The site on this DUF5062 domain-containing protein from Pseudomonadota posed a problem of mixed chemistry. A binder had to cover a small patch of aromatic and aliphatic side chains, spanning a helix and a neighboring loop, while accommodating both acidic and basic residues around it. Every structure and outcome described here came from prediction, and none was measured.

Target sequence: MSKLPNEAELFKKALQVGAVYAKKRAYGEIEETDSVKLKVEFIYKVLVEDKLIQPLAKENISDPNMRHKLALWLSRQLPEGHALLKE

Starting nanobody sequence: EVQLVESGGGLVQPGGSLRLSCAASGFSLSDSRIIHWVRRAPGKGEELVARLYIIVDVTYYADSVKGRFTISADISKNTAYLQMNSLRVEDTAVYYCARPSPYRDGSSRIEALDHWGQGTLVTVSS

This is the structural model for those sequences.
Amino acid sequence: MSKLPNEAELFKKALQVGAVYAKKRAYGEIEETDSVKLKVEFIYKVLVEDKLIQPLAKENISDPNMRHKLALWLSRQLPEGHALLKE
Amino acid sequence: EVQLVESGGGLVQPGGSLRLSCAASGFSLSDSRIIHWVRRAPGKGEELVARLYIIVDVTYYADSVKGRFTISADISKNTAYLQMNSLRVEDTAVYYCARPSPYRDGSSRIEALDHWGQGTLVTVSS
């Protein structure tokens, strides 16, 4: 998978936005002290469950690939010309 | 009206196994966001042992039990489980299942739990 411009920042924002989404959708809350790996797995599965992203093929499921999917998900919600979409 | 009833505790040798059950009534586990297992050892406070996000089947375990304990749920039986393997003396405690309050939002998971069972005693002794 190709890296996105500002992918680390997009990923961090995706965790924040995804946690708010999951709470509103009654999936539960993650704790601030939970590991990043737990947060990624939880938010990824919430987005797949609500069909907001296509799941990774079984052979491609990994923590880095899930993080990339979350960054992609956030990037597609930003308006054209947003600073985070620029190299 | 909301109830959680734990069962399956008992006396077991170190290295043994037990399976705890948590039967829910007055609500459906599918409507609960999270179910927890918490334990209280003699002379100690409460420890969050395991947490299950029921709909998406995501689990958390305390470092003290990782690899030995497994949390699960059977929605058709409205029951959660804690499979405990490779038990150690330090696992001796009263075990509770609990769910979070829908009205409590905070950093402490134990403080967010407001529907607890009566507990089931697990004693691990040589």

Residues were numbered sequentially along each chain, without an antibody scheme. Initially, the binder's CDR2 laid Tyr53, Val56, Val58 and Tyr60 across a target surface including Tyr27, Leu38, Phe42 and Val46, with CDR1 and CDR3 alongside. Each design was compared with the parent sequence, meaning the best found up to then.

The first design changed isoleucine 55 to arginine in CDR2 and glycine 106 to tyrosine in CDR3. Ile55 had rested against target Tyr27 and Glu49, while Gly106 had no stable partner. The pair was computed to be strongly favorable, and both edits entered the parent sequence. Arg55 lay against target Tyr27 and hydrogen-bonded to it and to the backbone of Arg25, despite that residue's positive charge. Tyr106 met target Lys23 and Gly28 and formed a backbone-to-backbone hydrogen bond with Glu29. A better grip on the loop probably helped, although neither edit was isolated.

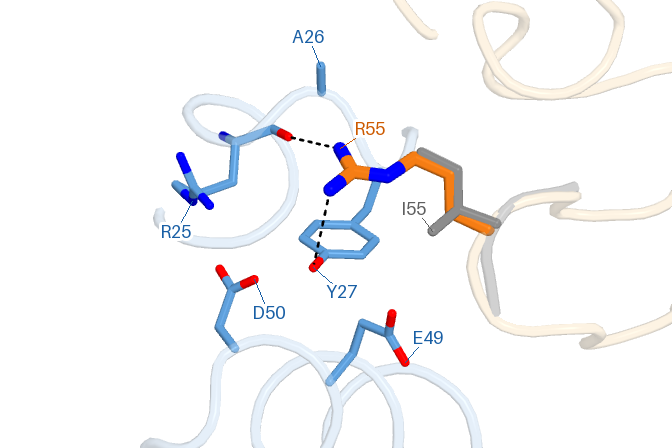
Isoleucine 55 to arginine, with the old side chain gray, the new one orange, and target residues including Arg25, Tyr27 and Glu49 blue. Throughout, dashed lines are the polar contacts of just the one model drawn; the discussion ignores those that don't recur across predictions.

Next came arginine 51 to lysine in CDR2 and serine 108 to histidine in CDR3. Arg51 had formed a salt bridge with target Asp34, and Ser108 had hydrogen-bonded to target Glu31. This design was computed to be unfavorable. Lys51 kept the bridge, but His108 made no lasting contact and binder Tyr106 lost its backbone bond, suggesting that histidine fitted poorly in the small serine's place.

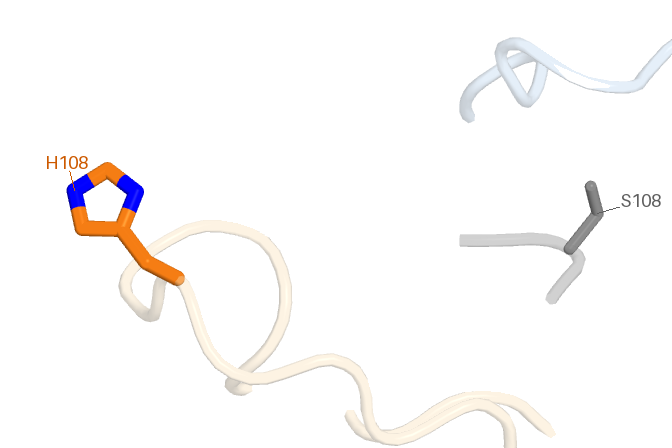
Serine 108 to histidine, with the old binder overlaid on the new pose.

Arginine 55 to threonine and tyrosine 106 to serine replaced the residues holding target Arg25 and Tyr27, and Lys23, Gly28 and Glu29, respectively. The computed effect was unfavorable. Thr55 touched target Tyr27 and Glu49 without arginine's hydrogen bonds, perhaps for lack of reach, and Ser106 only grazed the loop.

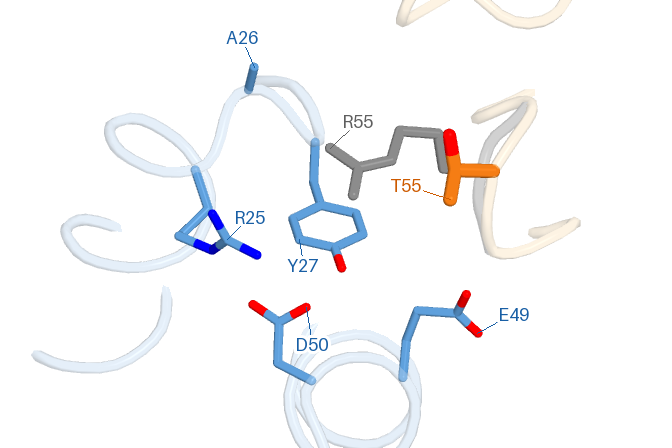
Arginine 55 to threonine beside target Arg25, Tyr27 and Glu49.

The same loop-contacting residues were edited again, arginine 55 to isoleucine and tyrosine 106 to aspartate. Together they were computed to be strongly unfavorable, and the binder could not be placed reliably. Isoleucine lacked side-chain hydrogen bond donors, and aspartate may have been repelled by target Glu29.

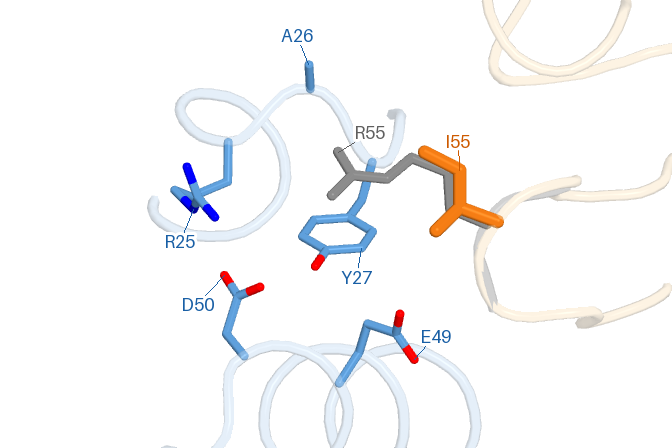
Arginine 55 to isoleucine near target Arg25, Tyr27 and Glu49.

Valine 56 to glutamine was paired with aspartate 105 to lysine in CDR3. Val56 had nestled among target Tyr27, Phe42, Lys45 and Val46, whereas Asp105 only brushed target Glu29. The result was computed to be unfavorable. Gln56 hydrogen-bonded to target Lys45 and Glu49, and binder Arg55 gained a salt bridge to Glu49. However, Gln56 left Tyr27, and other contacts with target Ala26 and Gly28 disappeared. The new polar bonds apparently did not repay the lost packing.

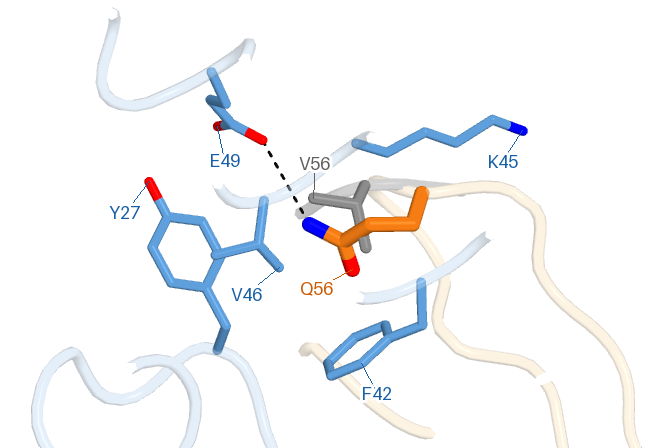
Valine 56 to glutamine among target Tyr27, Phe42, Lys45, Val46 and Glu49.

Another design combined arginine 33 to glutamine in CDR1 with arginine 55 to leucine. Arg33 had leaned on target Ala26 and Tyr27, and Arg55 had bonded to target Arg25 and Tyr27. Computed to be markedly unfavorable, it yielded no dependable pose. Removing both long side chains may have left this stretch of loop unsupported.

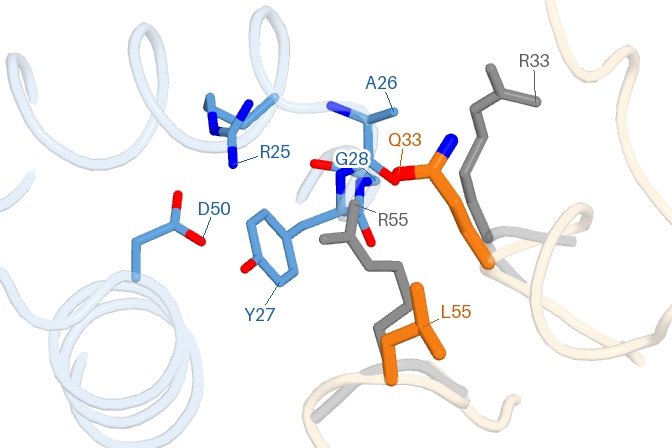
Arginine 33 to glutamine and arginine 55 to leucine, overlaid on the earlier pose near target Arg25, Ala26 and Tyr27.

Within CDR1, arginine 33 to phenylalanine and isoleucine 34 to arginine altered the residues covering target Ala26, Tyr27 and Gly28. The combination was computed to be strongly unfavorable. Phe33 touched target Gly28, and Arg34 gained a hydrogen bond to the target's Glu29 backbone and a salt bridge with Glu31. Meanwhile, binder Tyr106 lost its contacts, so the new side chains may have competed with CDR3 for the loop.

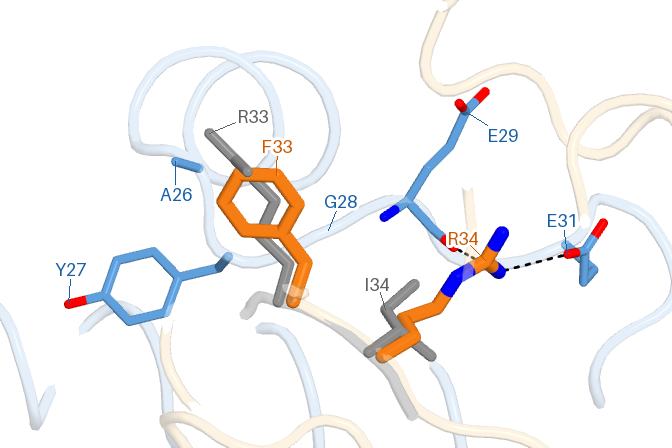
Arginine 33 to phenylalanine and isoleucine 34 to arginine beside target Gly28, Glu29 and Glu31.

Arginine 55 to tyrosine came with serine 107 to alanine in CDR3. Arg55 had engaged target Arg25 and Tyr27, while Ser107 had skimmed target Glu29 and Glu31. The computed outcome was highly unfavorable. No trustworthy complex emerged to explain it, though a rigid ring might not have reproduced arginine's bonding geometry.

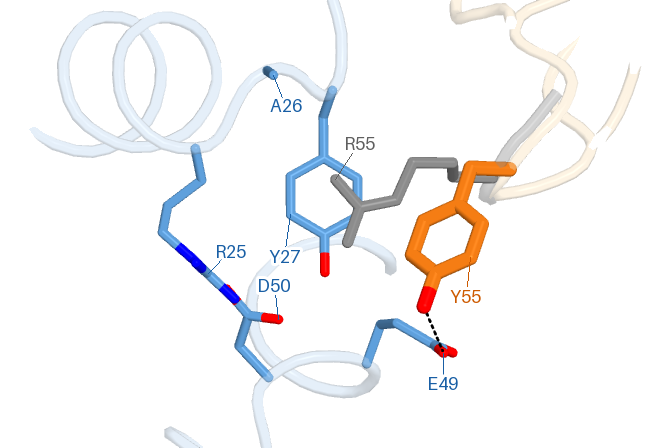
Arginine 55 to tyrosine near target Arg25, Tyr27 and Glu49.

Valine 56 to glutamate and tyrosine 106 to asparagine changed one residue in the target's Tyr27 and Phe42 patch and another against its Lys23 and Gly28. These edits were computed to be strongly unfavorable, leaving the binder's placement uncertain. Burying a carboxylate in a nonpolar patch near target Glu49 was a plausible cost.

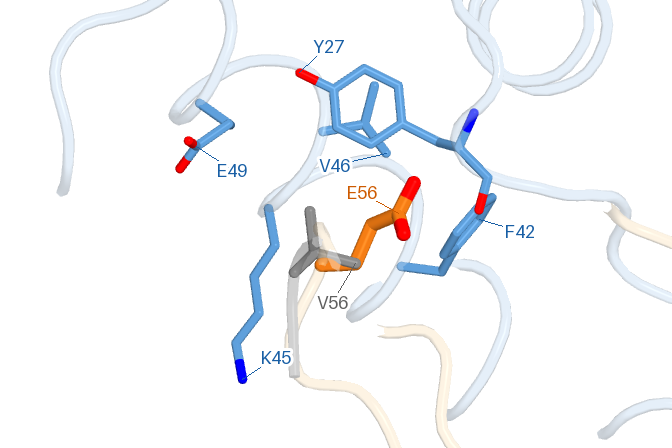
Valine 56 to glutamate, overlaid on the earlier pose among target Tyr27, Phe42 and Glu49.

Arginine 55 to glutamate and serine 108 to glycine replaced side chains bonded to target Arg25 and Tyr27, and to Glu31, respectively. This pairing was computed to be very unfavorable and gave no reliable pose. It probably sacrificed hydrogen bonds at both ends of that segment, since glutamate could not act as a donor in arginine's place.

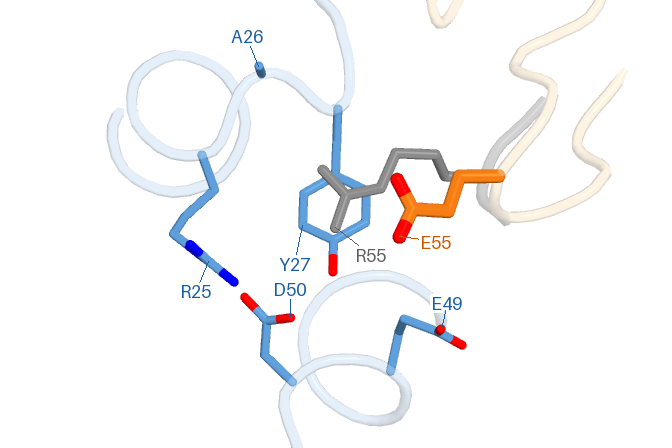
Arginine 55 to glutamate near target Arg25, Tyr27, Glu49 and Asp50.

Arginine 51 to lysine was then tried with valine 56 to leucine, affecting the bridge to target Asp34 and the packing around target Phe42. The design was computed to be strongly unfavorable, with no well-defined complex. Because lysine had kept the bridge earlier, crowding by the larger leucine was a reasonable but unproven explanation.

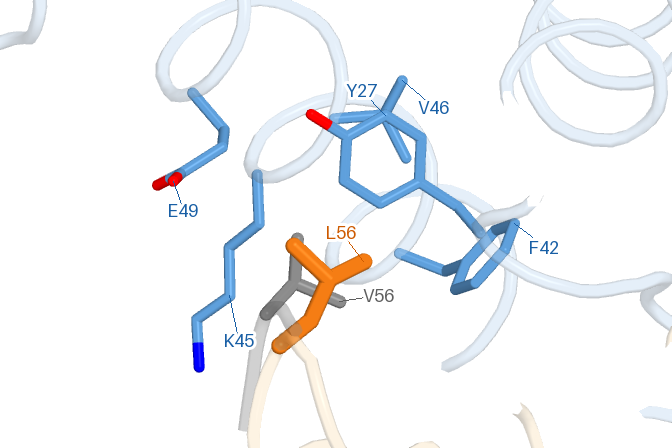
Valine 56 to leucine among target Tyr27, Phe42, Lys45 and Val46.

Arginine 51 to tryptophan and serine 107 to asparagine edited the partner of target Asp34 and a light contact with target Glu29 and Glu31. Their computed effect was sharply unfavorable. The pose was unresolved, but a bulky, neutral indole could not have preserved the salt bridge, which may have contributed.

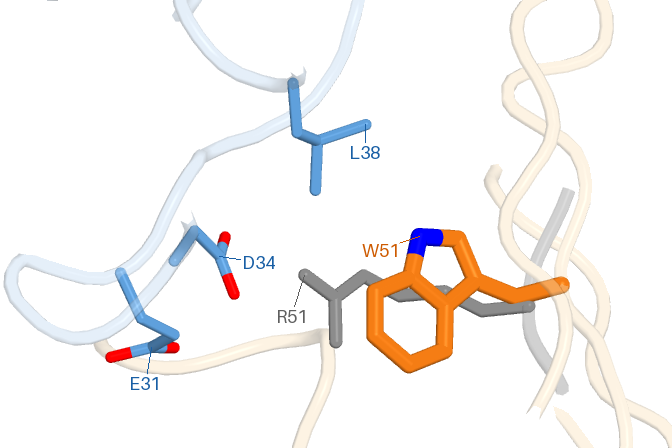
Arginine 51 to tryptophan near target Glu31, Asp34 and Leu38.

Valine 58 to leucine accompanied tyrosine 106 to phenylalanine. Val58 had sat on the target helix at Glu41 and Phe42, and Tyr106 against target Lys23, Gly28 and Glu29. The pair was computed to be unfavorable. Leu58 additionally reached target Leu38, while Phe106 retained only Gly28. Extra bulk on the helix may have shifted the fit, although the two effects could not be separated.

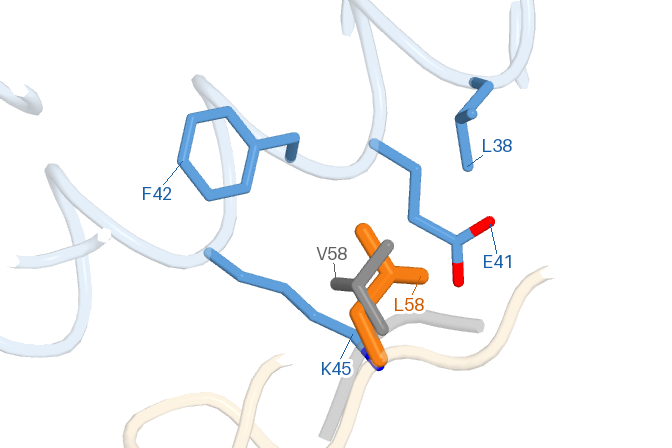
Valine 58 to leucine against target Leu38, Glu41, Phe42 and Lys45.

Isoleucine 34 to glutamine and valine 56 to histidine put polar groups where the binder had touched target Gly28 and the patch around Phe42. They were computed to be strongly unfavorable, and no credible pose resulted. The cost of stripping water from those groups offered one possible reason.

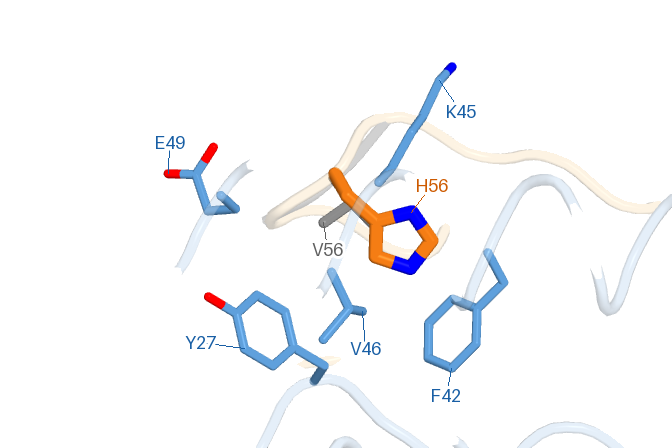
Valine 56 to histidine, overlaid on the earlier pose among target Tyr27, Phe42 and Val46.

Arginine 33 to lysine and valine 58 to isoleucine changed residues resting on target Ala26 and Tyr27, and on Glu41 and Phe42, respectively. The computed result was highly unfavorable. Lys33 kept only target Ala26, Ile58 added target Lys45, and binder Arg109 lost its salt bridge to Glu31. These modest shifts did not explain so large a decline.

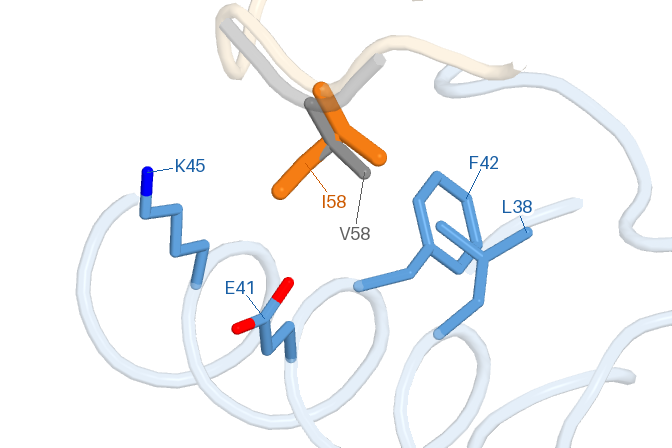
Valine 58 to isoleucine against target Glu41, Phe42 and Lys45.

Isoleucine 34 to valine was combined with tyrosine 106 to serine. Both old residues had touched target Gly28, and Tyr106 had also engaged target Lys23 and Glu29. This design was computed to be favorable, and both edits were kept. Val34 and Ser106 only grazed the loop. Binder Val58 gained contact with target Lys45, while target Glu31 lost a hydrogen bond from Ser108 and its bridge to Arg109. Smaller side chains may have let the binder settle, but the contacts did not account for the gain.

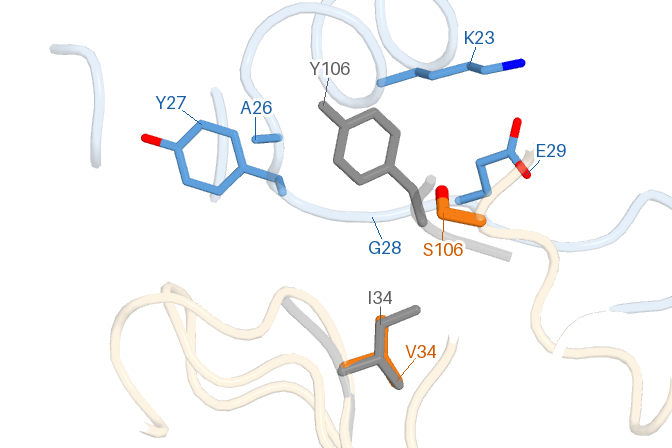
Isoleucine 34 to valine and tyrosine 106 to serine near target Lys23, Tyr27, Gly28 and Glu29.

That design, carrying Val34, Arg55 and Ser106, was the best overall. It was computed to be far more favorable than the start, with a moderately confident predicted interface.

Final sequence: EVQLVESGGGLVQPGGSLRLSCAASGFSLSDSRVIHWVRRAPGKGEELVARLYIRVDVTYYADSVKGRFTISADISKNTAYLQMNSLRVEDTAVYYCARPSPYRDSSSRIEALDHWGQGTLVTVSS

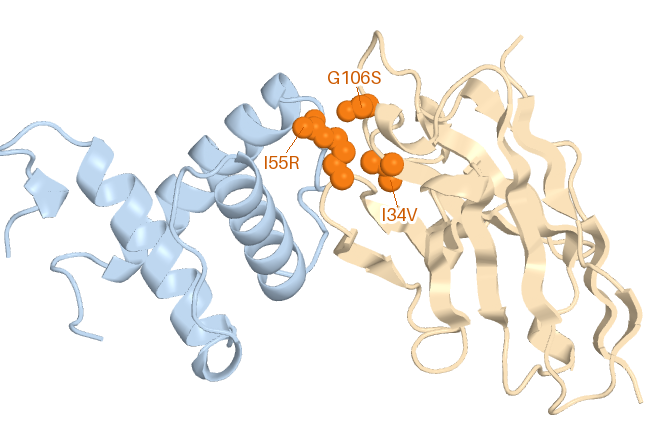
The final complex, with the target pale blue, the binder pale orange, and side chains differing from the start as orange spheres.

The predictions favored an interface carried by CDR2, with compact valines at 56 and 58 around target Phe42, flanked by the unedited binder Tyr53 and Tyr60. They favored arginine at 55 for hydrogen bonds to target Tyr27 and the backbone of Arg25 and Ala26, and arginine at 51 opposite target Asp34. Along the loop, they favored keeping binder Arg33 and the small, polar Ser107 and Ser108, while position 106 needed no ring when paired with Val34. Because edits came in pairs, these preferences remained inferences. The changes to avoid, as modelled, were larger or polar side chains at 56, more bulk at 58, long polar side chains at 34, and replacement of the arginines at 33, 51 or 55.